The target is a ribosomal protein eL8/eL30/eS12/Gadd45 domain-containing protein. Its site combines helical surfaces with neighbouring loops, and the binder is a helical minibinder of 92 residues.

Target sequence: MQNKQKTLNLLGLAQKAGKLATGFDAVKISLSKNQAKLIFIGNDVSQNTKDKLNFLIRKKDVKLVDTFSSAEITQALGKERKLVSVTDSGFSKAMIKNLNEGV

Starting binder sequence: SKGIERGTQKLARRQIRELRKATTAAEAEARFLADNKVLQDRRRELKAAARSEELLAEIDRIADEAREKLLDVYLPLNERLMAMERRARGEN

In silico complex, binder last:
Amino acid sequence: MQNKQKTLNLLGLAQKAGKLATGFDAVKISLSKNQAKLIFIGNDVSQNTKDKLNFLIRKKDVKLVDTFSSAEITQALGKERKLVSVTDSGFSKAMIKNLNEGV
Amino acid sequence: SKGIERGTQKLARRQIRELRKATTAAEAEARFLADNKVLQDRRRELKAAARSEELLAEIDRIADEAREKLLDVYLPLNERLMAMERRARGEN
């Protein structure tokens, strides 16, 4: 199984487990509460959206994943989503491990 | 504290023992999600009774560690069960 697909499968499981904040407002709230551990943004969203997110995280210790399209994220979640944060350390560590081990 | 950590660790070990008994991927996922919810509910209950910021943070750490262990067992189990189910259906 490709490490990209493993990461998308984990994203779907995290959603089922109630460990995602989806959409800009929810991601912003998760950041303000220090609950955002990892953020996924579609690689095809507007530059304005990317700029807003980069500003929010500029002083935060949170990784940003931009290697998936909005379509890939949507398919993994079963709902139209362009931006999500993972709010659980276990899921985030597993996803980061898959991304770092990718070839 | 020590009592909370021991109790949570005991619960997680029991959850993992039962999770490993799953024989289908669907069973394993359903059990994992239920076990995760139990750990979240326990965290909420313990935090409702906590009276210090130090204890609140400790409860969070203990709960996160337990959920991490549960996920670490679930992921390879799910991969193995899915592979077994593909072979049983005659898929390569």

On the target, L10, L13, A17, G90, F91 and A94 provide a largely nonpolar surface. Charge comes from K6, K16 and K93 in the helices and from K19 and D88 in loops. The binder meets this site with its second and third helices. All structures and binding outcomes here are computed predictions, and none is an experimental measurement.

Each candidate is made from the working design, the best so far, and compared with it.

## Candidate 1: D72N+A83E

The binder's D72 and A83 lie in helix 3, neither in lasting contact with the target. In this model, D72N+A83E appears to leave the binder better at binding the target. The new residues form no lasting contacts either, so the interface does not explain the gain, and neither edit can be credited alone. Both enter the working design.

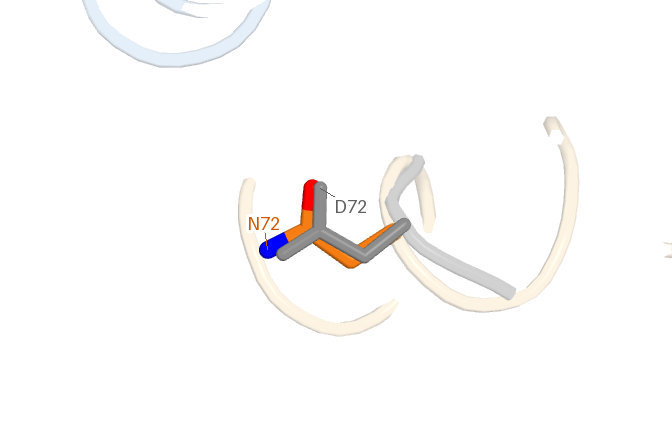
The binder's D72N, old side chain gray and new one orange, with no target residue (blue in other close-ups) near enough to draw. Each close-up shows one of several predicted models, with close polar atoms joined by dashes; the text follows the consensus of the predictions, so the two can differ.

## Candidate 2: Q40I

Q40I replaces a glutamine in binder helix 2 that hydrogen-bonds to target K19. The variant's predicted affinity for the target decreases. Isoleucine only grazes K19 and has no side-chain oxygen to accept a hydrogen bond, which probably accounts for the loss. Q40 stays.

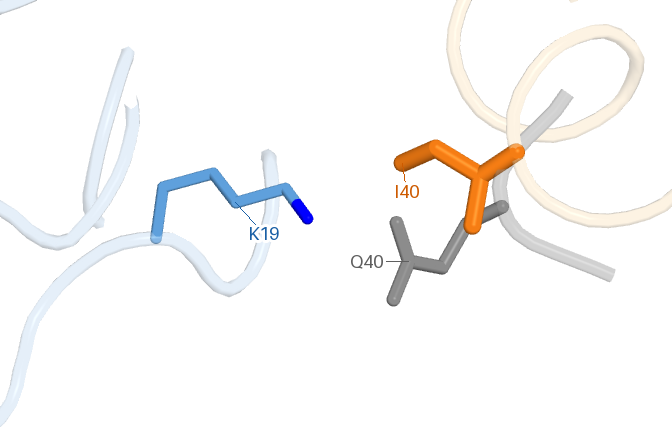
The binder's Q40I beside target K19.

## Candidate 3: E68L

E68L changes a glutamate in binder helix 3 that rests against target G90 and forms a salt bridge with K93. Following this edit, the modelled complex shows greatly impaired binding. Leucine loses the bridge and scarcely reaches G90. Other contacts shift too: binder L71 leaves target G90 and gains L10, while binder D64 gains a hydrogen bond to target S89. The charge pair may help to seat helix 3, and E68 is retained.

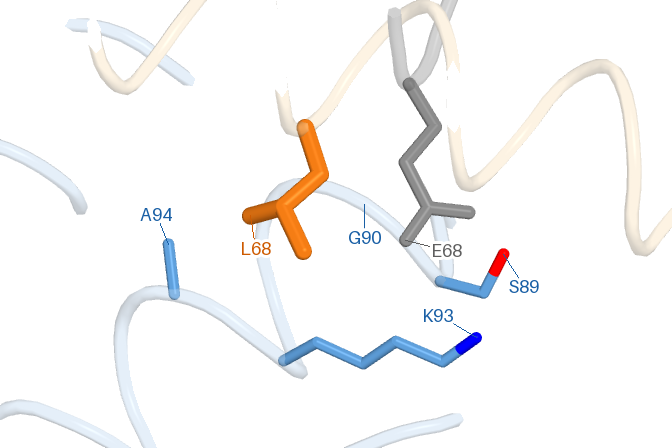
The binder's E68L with target S89, G90, K93 and A94.

## Candidate 4: Q40T

Q40T puts a shorter polar residue in place of the binder glutamine that hydrogen-bonds to target K19. Predicted binding with Q40T worsens. Threonine makes only marginal contact with K19, and new packing of binder R67 against that lysine does not compensate. Taken with Q40I, this suggests that the position needs both a hydrogen-bonding group and the length to deliver it. The edit is dropped.

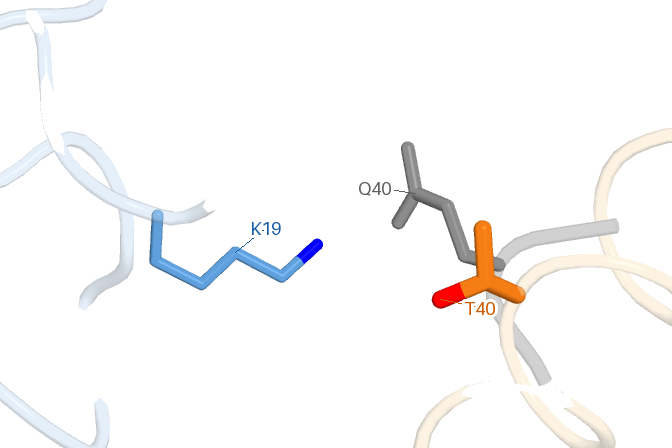
The binder's Q40T beside target K19.

## Candidate 5: F32V+E68F

F32V+E68F alters both contacting helices. Binder F32, in helix 2, lies against target L13 and F91, while binder E68 meets G90 and pairs with K93. As far as predicted binding goes, the combination is strongly detrimental.

Valine keeps the contact with L13 but loses F91. The new phenylalanine lies against target K93, A94 and K97 without a salt bridge, and surrounding contacts rearrange. Lost aromatic packing and lost charge pairing may both contribute, and neither edit is kept.

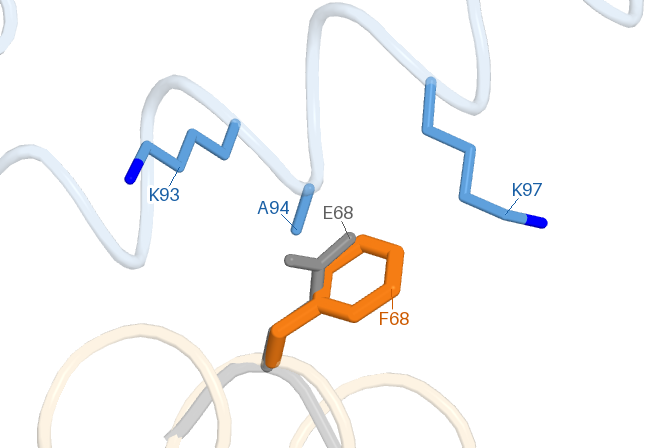
The binder's E68F with target K93, A94 and K97, the old binder superimposed on the new pose.

## Candidate 6: F32M+R67D

F32M+R67D replaces the binder ring that meets target L13 and F91, along with a helix 3 arginine that pairs with target D88 close to the like-charged K19. In this model, the pair appears to leave the binder far worse at binding the target. The variant cannot be placed reliably, so its contacts are unknown. Aspartate could repel D88, and methionine may substitute poorly for a flat ring, but the effects cannot be separated. Both edits are set aside.

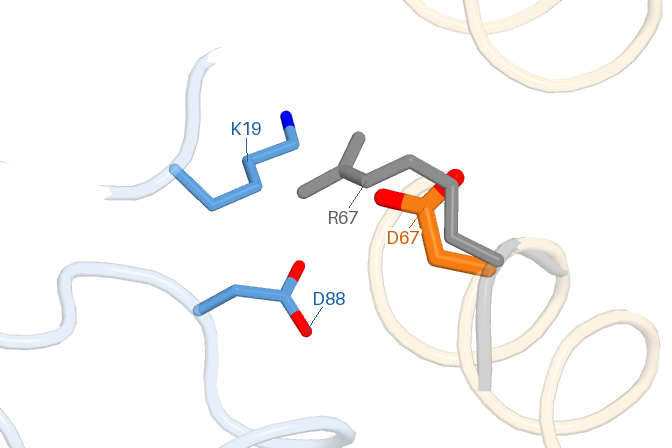
The binder's R67D with target K19 and D88, the variant superimposed on the earlier design's pose.

## Candidate 7: F32N

F32N exchanges the binder ring lying against target L13 and F91 for a small amide. The variant's computed affinity for the target falls steeply, and no dependable bound arrangement emerges. This single edit shows that position 32 matters in its own right, probably because a polar amide cannot cover these nonpolar side chains as phenylalanine does. F32 remains.

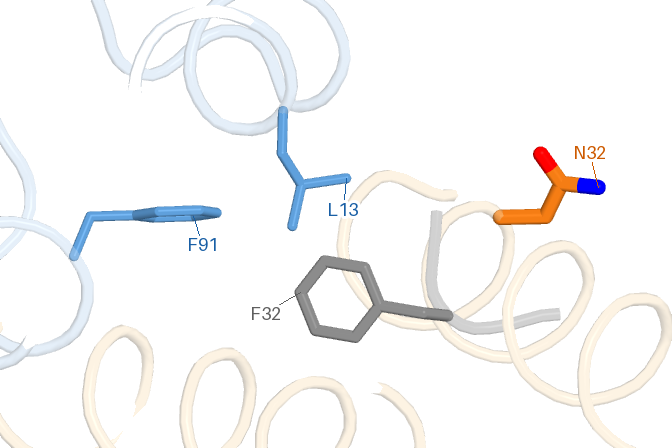
The binder's F32N with target L13 and F91, the variant overlaid on the earlier design's pose.

## Candidate 8: L33Q

L33Q changes a leucine in binder helix 2 that touches target L13, K16 and A17. Following the edit, the complex is predicted to show severely impaired binding, and its geometry becomes uncertain. Leucine presumably suits this patch, including the hydrocarbon stem of the lysine, better than a polar amide does. The working design keeps L33.

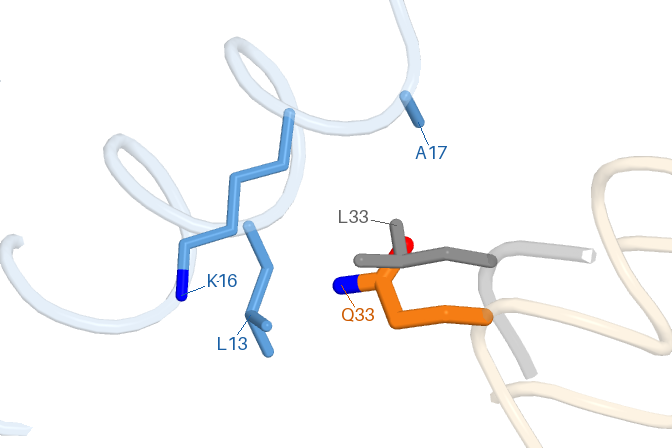
The binder's L33Q with target L13, K16 and A17.

## Candidate 9: N36F

N36F enlarges a residue in binder helix 2 that only brushes target A17 and K19. Predicted binding with N36F improves greatly. The phenylalanine settles against both residues and also reaches target F91. Its ring probably fills space that asparagine leaves open, extending the nonpolar contact made by binder F32 and L33. N36F joins D72N+A83E in the working design.

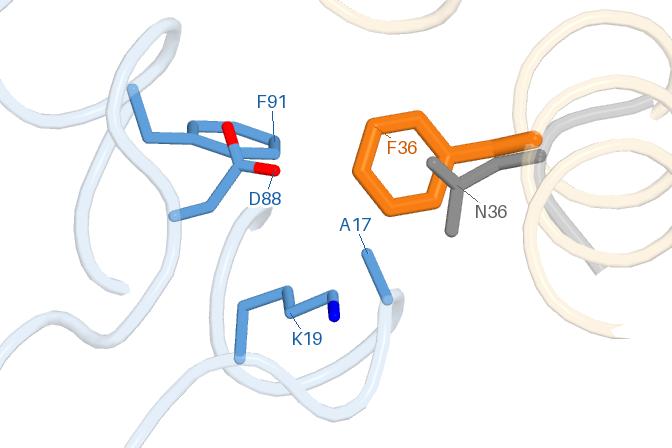
The binder's N36F with target A17, K19, D88 and F91.

## Candidate 10: L33Q alongside F36

L33Q is now made in a binder carrying F36, where L33 touches target K16 and A17. For modelled binding, the edit is strongly detrimental. Glutamine still meets both residues, although binder E68 loses its packing against target K93. The likely cost is that of partly burying an amide on a nonpolar surface: the same neighbours do not guarantee the same quality of interaction. The edit is not kept.

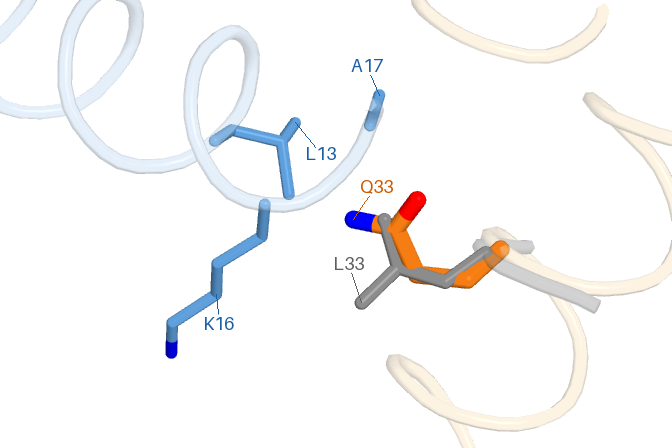
The binder's L33Q near target L13, K16 and A17.

## Candidate 11: L75M

L75M replaces a leucine in binder helix 3 that rests on target L10. In this model, it appears to leave the binder about as good at binding the target. Methionine keeps L10 and adds target A94, while binder E68 loses its packing against target K93. These changes may offset each other, or either nonpolar side chain may simply suffice. L75 stays in the working design.

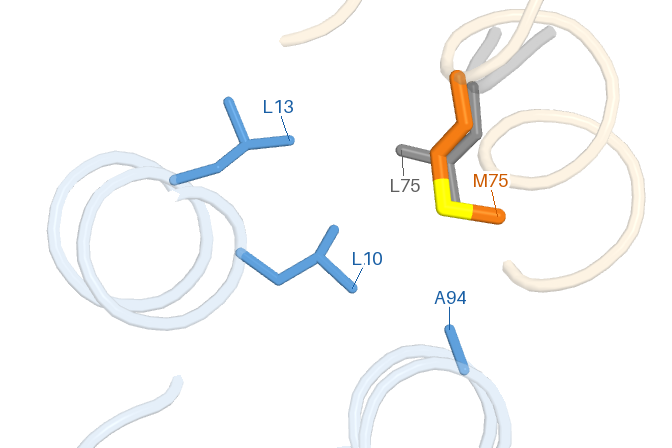
The binder's L75M with target L10, L13 and A94.

## Candidate 12: L33M+F36K

L33M+F36K changes neighbours on binder helix 2. L33 contacts target K16 and A17, and F36 contacts target A17, K19 and F91. The variant's expected affinity for the target drops sharply, and the model cannot settle where it sits. Lysine removes the ring and could bring positive charge close to K19, though methionine may share responsibility. Neither edit is carried forward.

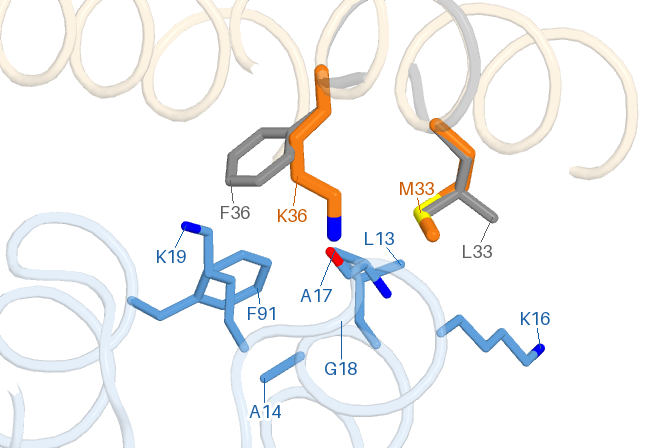
The binder's L33M+F36K with target residues including K16, A17, K19 and F91, the variant overlaid on the earlier design's pose.

## Candidate 13: L33F+E68S

L33F+E68S enlarges the binder leucine beside target K16 and A17, and shortens the glutamate that meets target G90 and pairs with K93. Following these edits, the complex shows much weaker predicted binding, with no trustworthy placement of the binder. Serine cannot form the salt bridge, and phenylalanine might crowd the target helix, but their shares are unknown. The working design is unchanged.

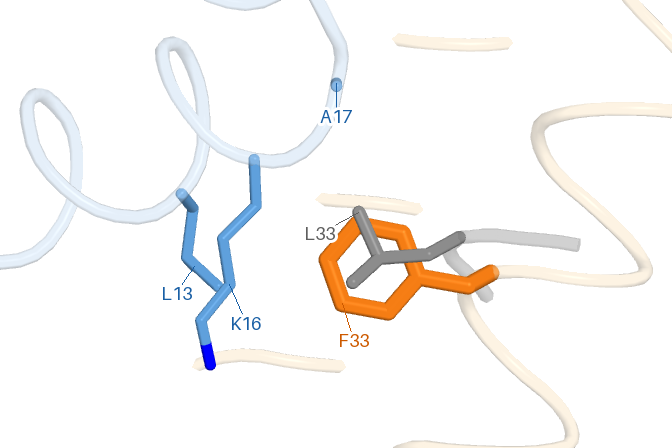
The binder's L33F with target L13, K16 and A17.

## Candidate 14: E29F+E79W

E29F+E79W replaces two binder glutamates with aromatic residues. E29, in helix 2, touches target L13 and forms a salt bridge with K16, while E79, in helix 3, pairs with target K6. Computed binding with these edits worsens greatly. The complex is too uncertain for new contacts to be assigned. Losing both charge pairs is a plausible cause, as is the added bulk, and both glutamates are retained.

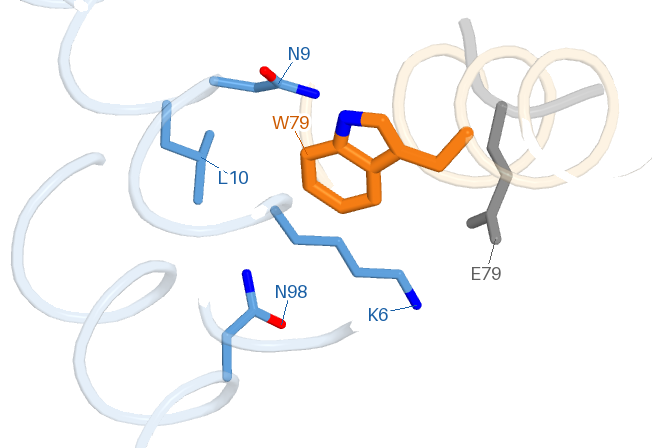
The binder's E79W with target K6, N9, L10 and N98.

## Candidate 15: Y74F

Y74F removes the hydroxyl from a tyrosine in binder helix 3 that lies against target L13. As far as predicted binding goes, the edit is roughly neutral. Phenylalanine preserves the contact, suggesting that the ring supplies the interaction and the hydroxyl adds little. The working design keeps Y74.

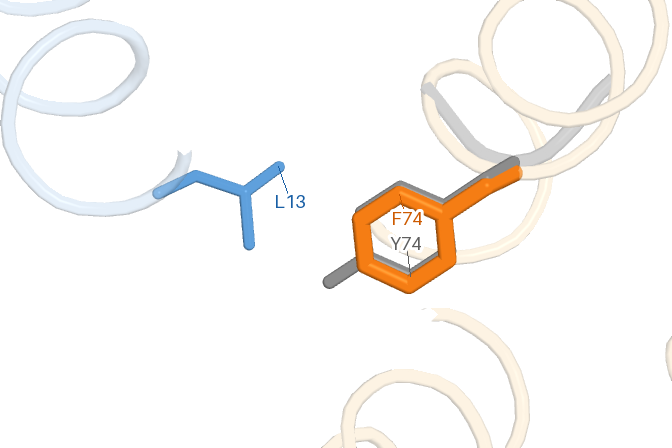
The binder's Y74F beside target L13.

## Candidate 16: R17K+T23E

R17K+T23E changes binder positions in helix 1 and a loop, respectively, neither of which consistently touches the target. In this model, the pair appears to leave the binder no better or worse at binding. The new residues also lack persistent contacts, which fits the outcome. The edits are not adopted.

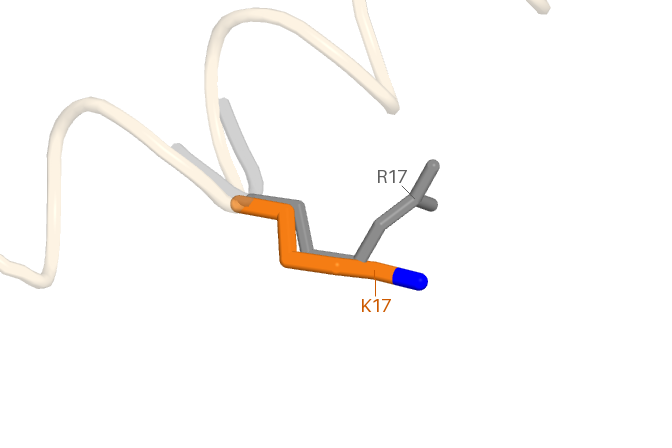
The binder's R17K, with no target residue near enough to draw.

## The final design

The best design overall is candidate 9, which carries N36F+D72N+A83E. It is predicted to bind far better than the starting binder, and its interface is modelled with confidence.

Final binder sequence: SKGIERGTQKLARRQIRELRKATTAAEAEARFLADFKVLQDRRRELKAAARSEELLAEIDRIADEAREKLLNVYLPLNERLMEMERRARGEN

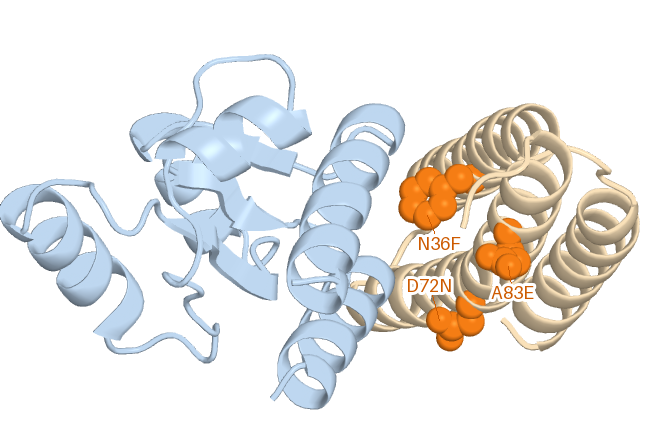
The whole final complex, with the target pale blue, the binder pale orange and the side chains that differ from the start as orange spheres.

## What this target wants from a binder

The predictions favor a nonpolar face on binder helix 2: phenylalanine at 32 against target L13 and F91, leucine at 33 against K16 and A17, and phenylalanine at 36 against A17, K19 and F91. Binder helix 3 extends this face with L71, which is not varied, and two more tolerant positions. Tyrosine or phenylalanine serves at 74, and leucine or methionine at 75.

They also favor polar partners for the target's lysines, most clearly glutamine at binder position 40 for K19 and glutamate at 68 for K93. Binder E29, E79 and R67 pair with target K16, K6 and D88, respectively, although the case for keeping them rests on combined edits.

The changes to avoid, on these predictions, are polar side chains at binder positions 32, 33 and 36, residues at 40 that cannot hydrogen-bond to target K19, and the exchange of salt bridges for nonpolar bulk.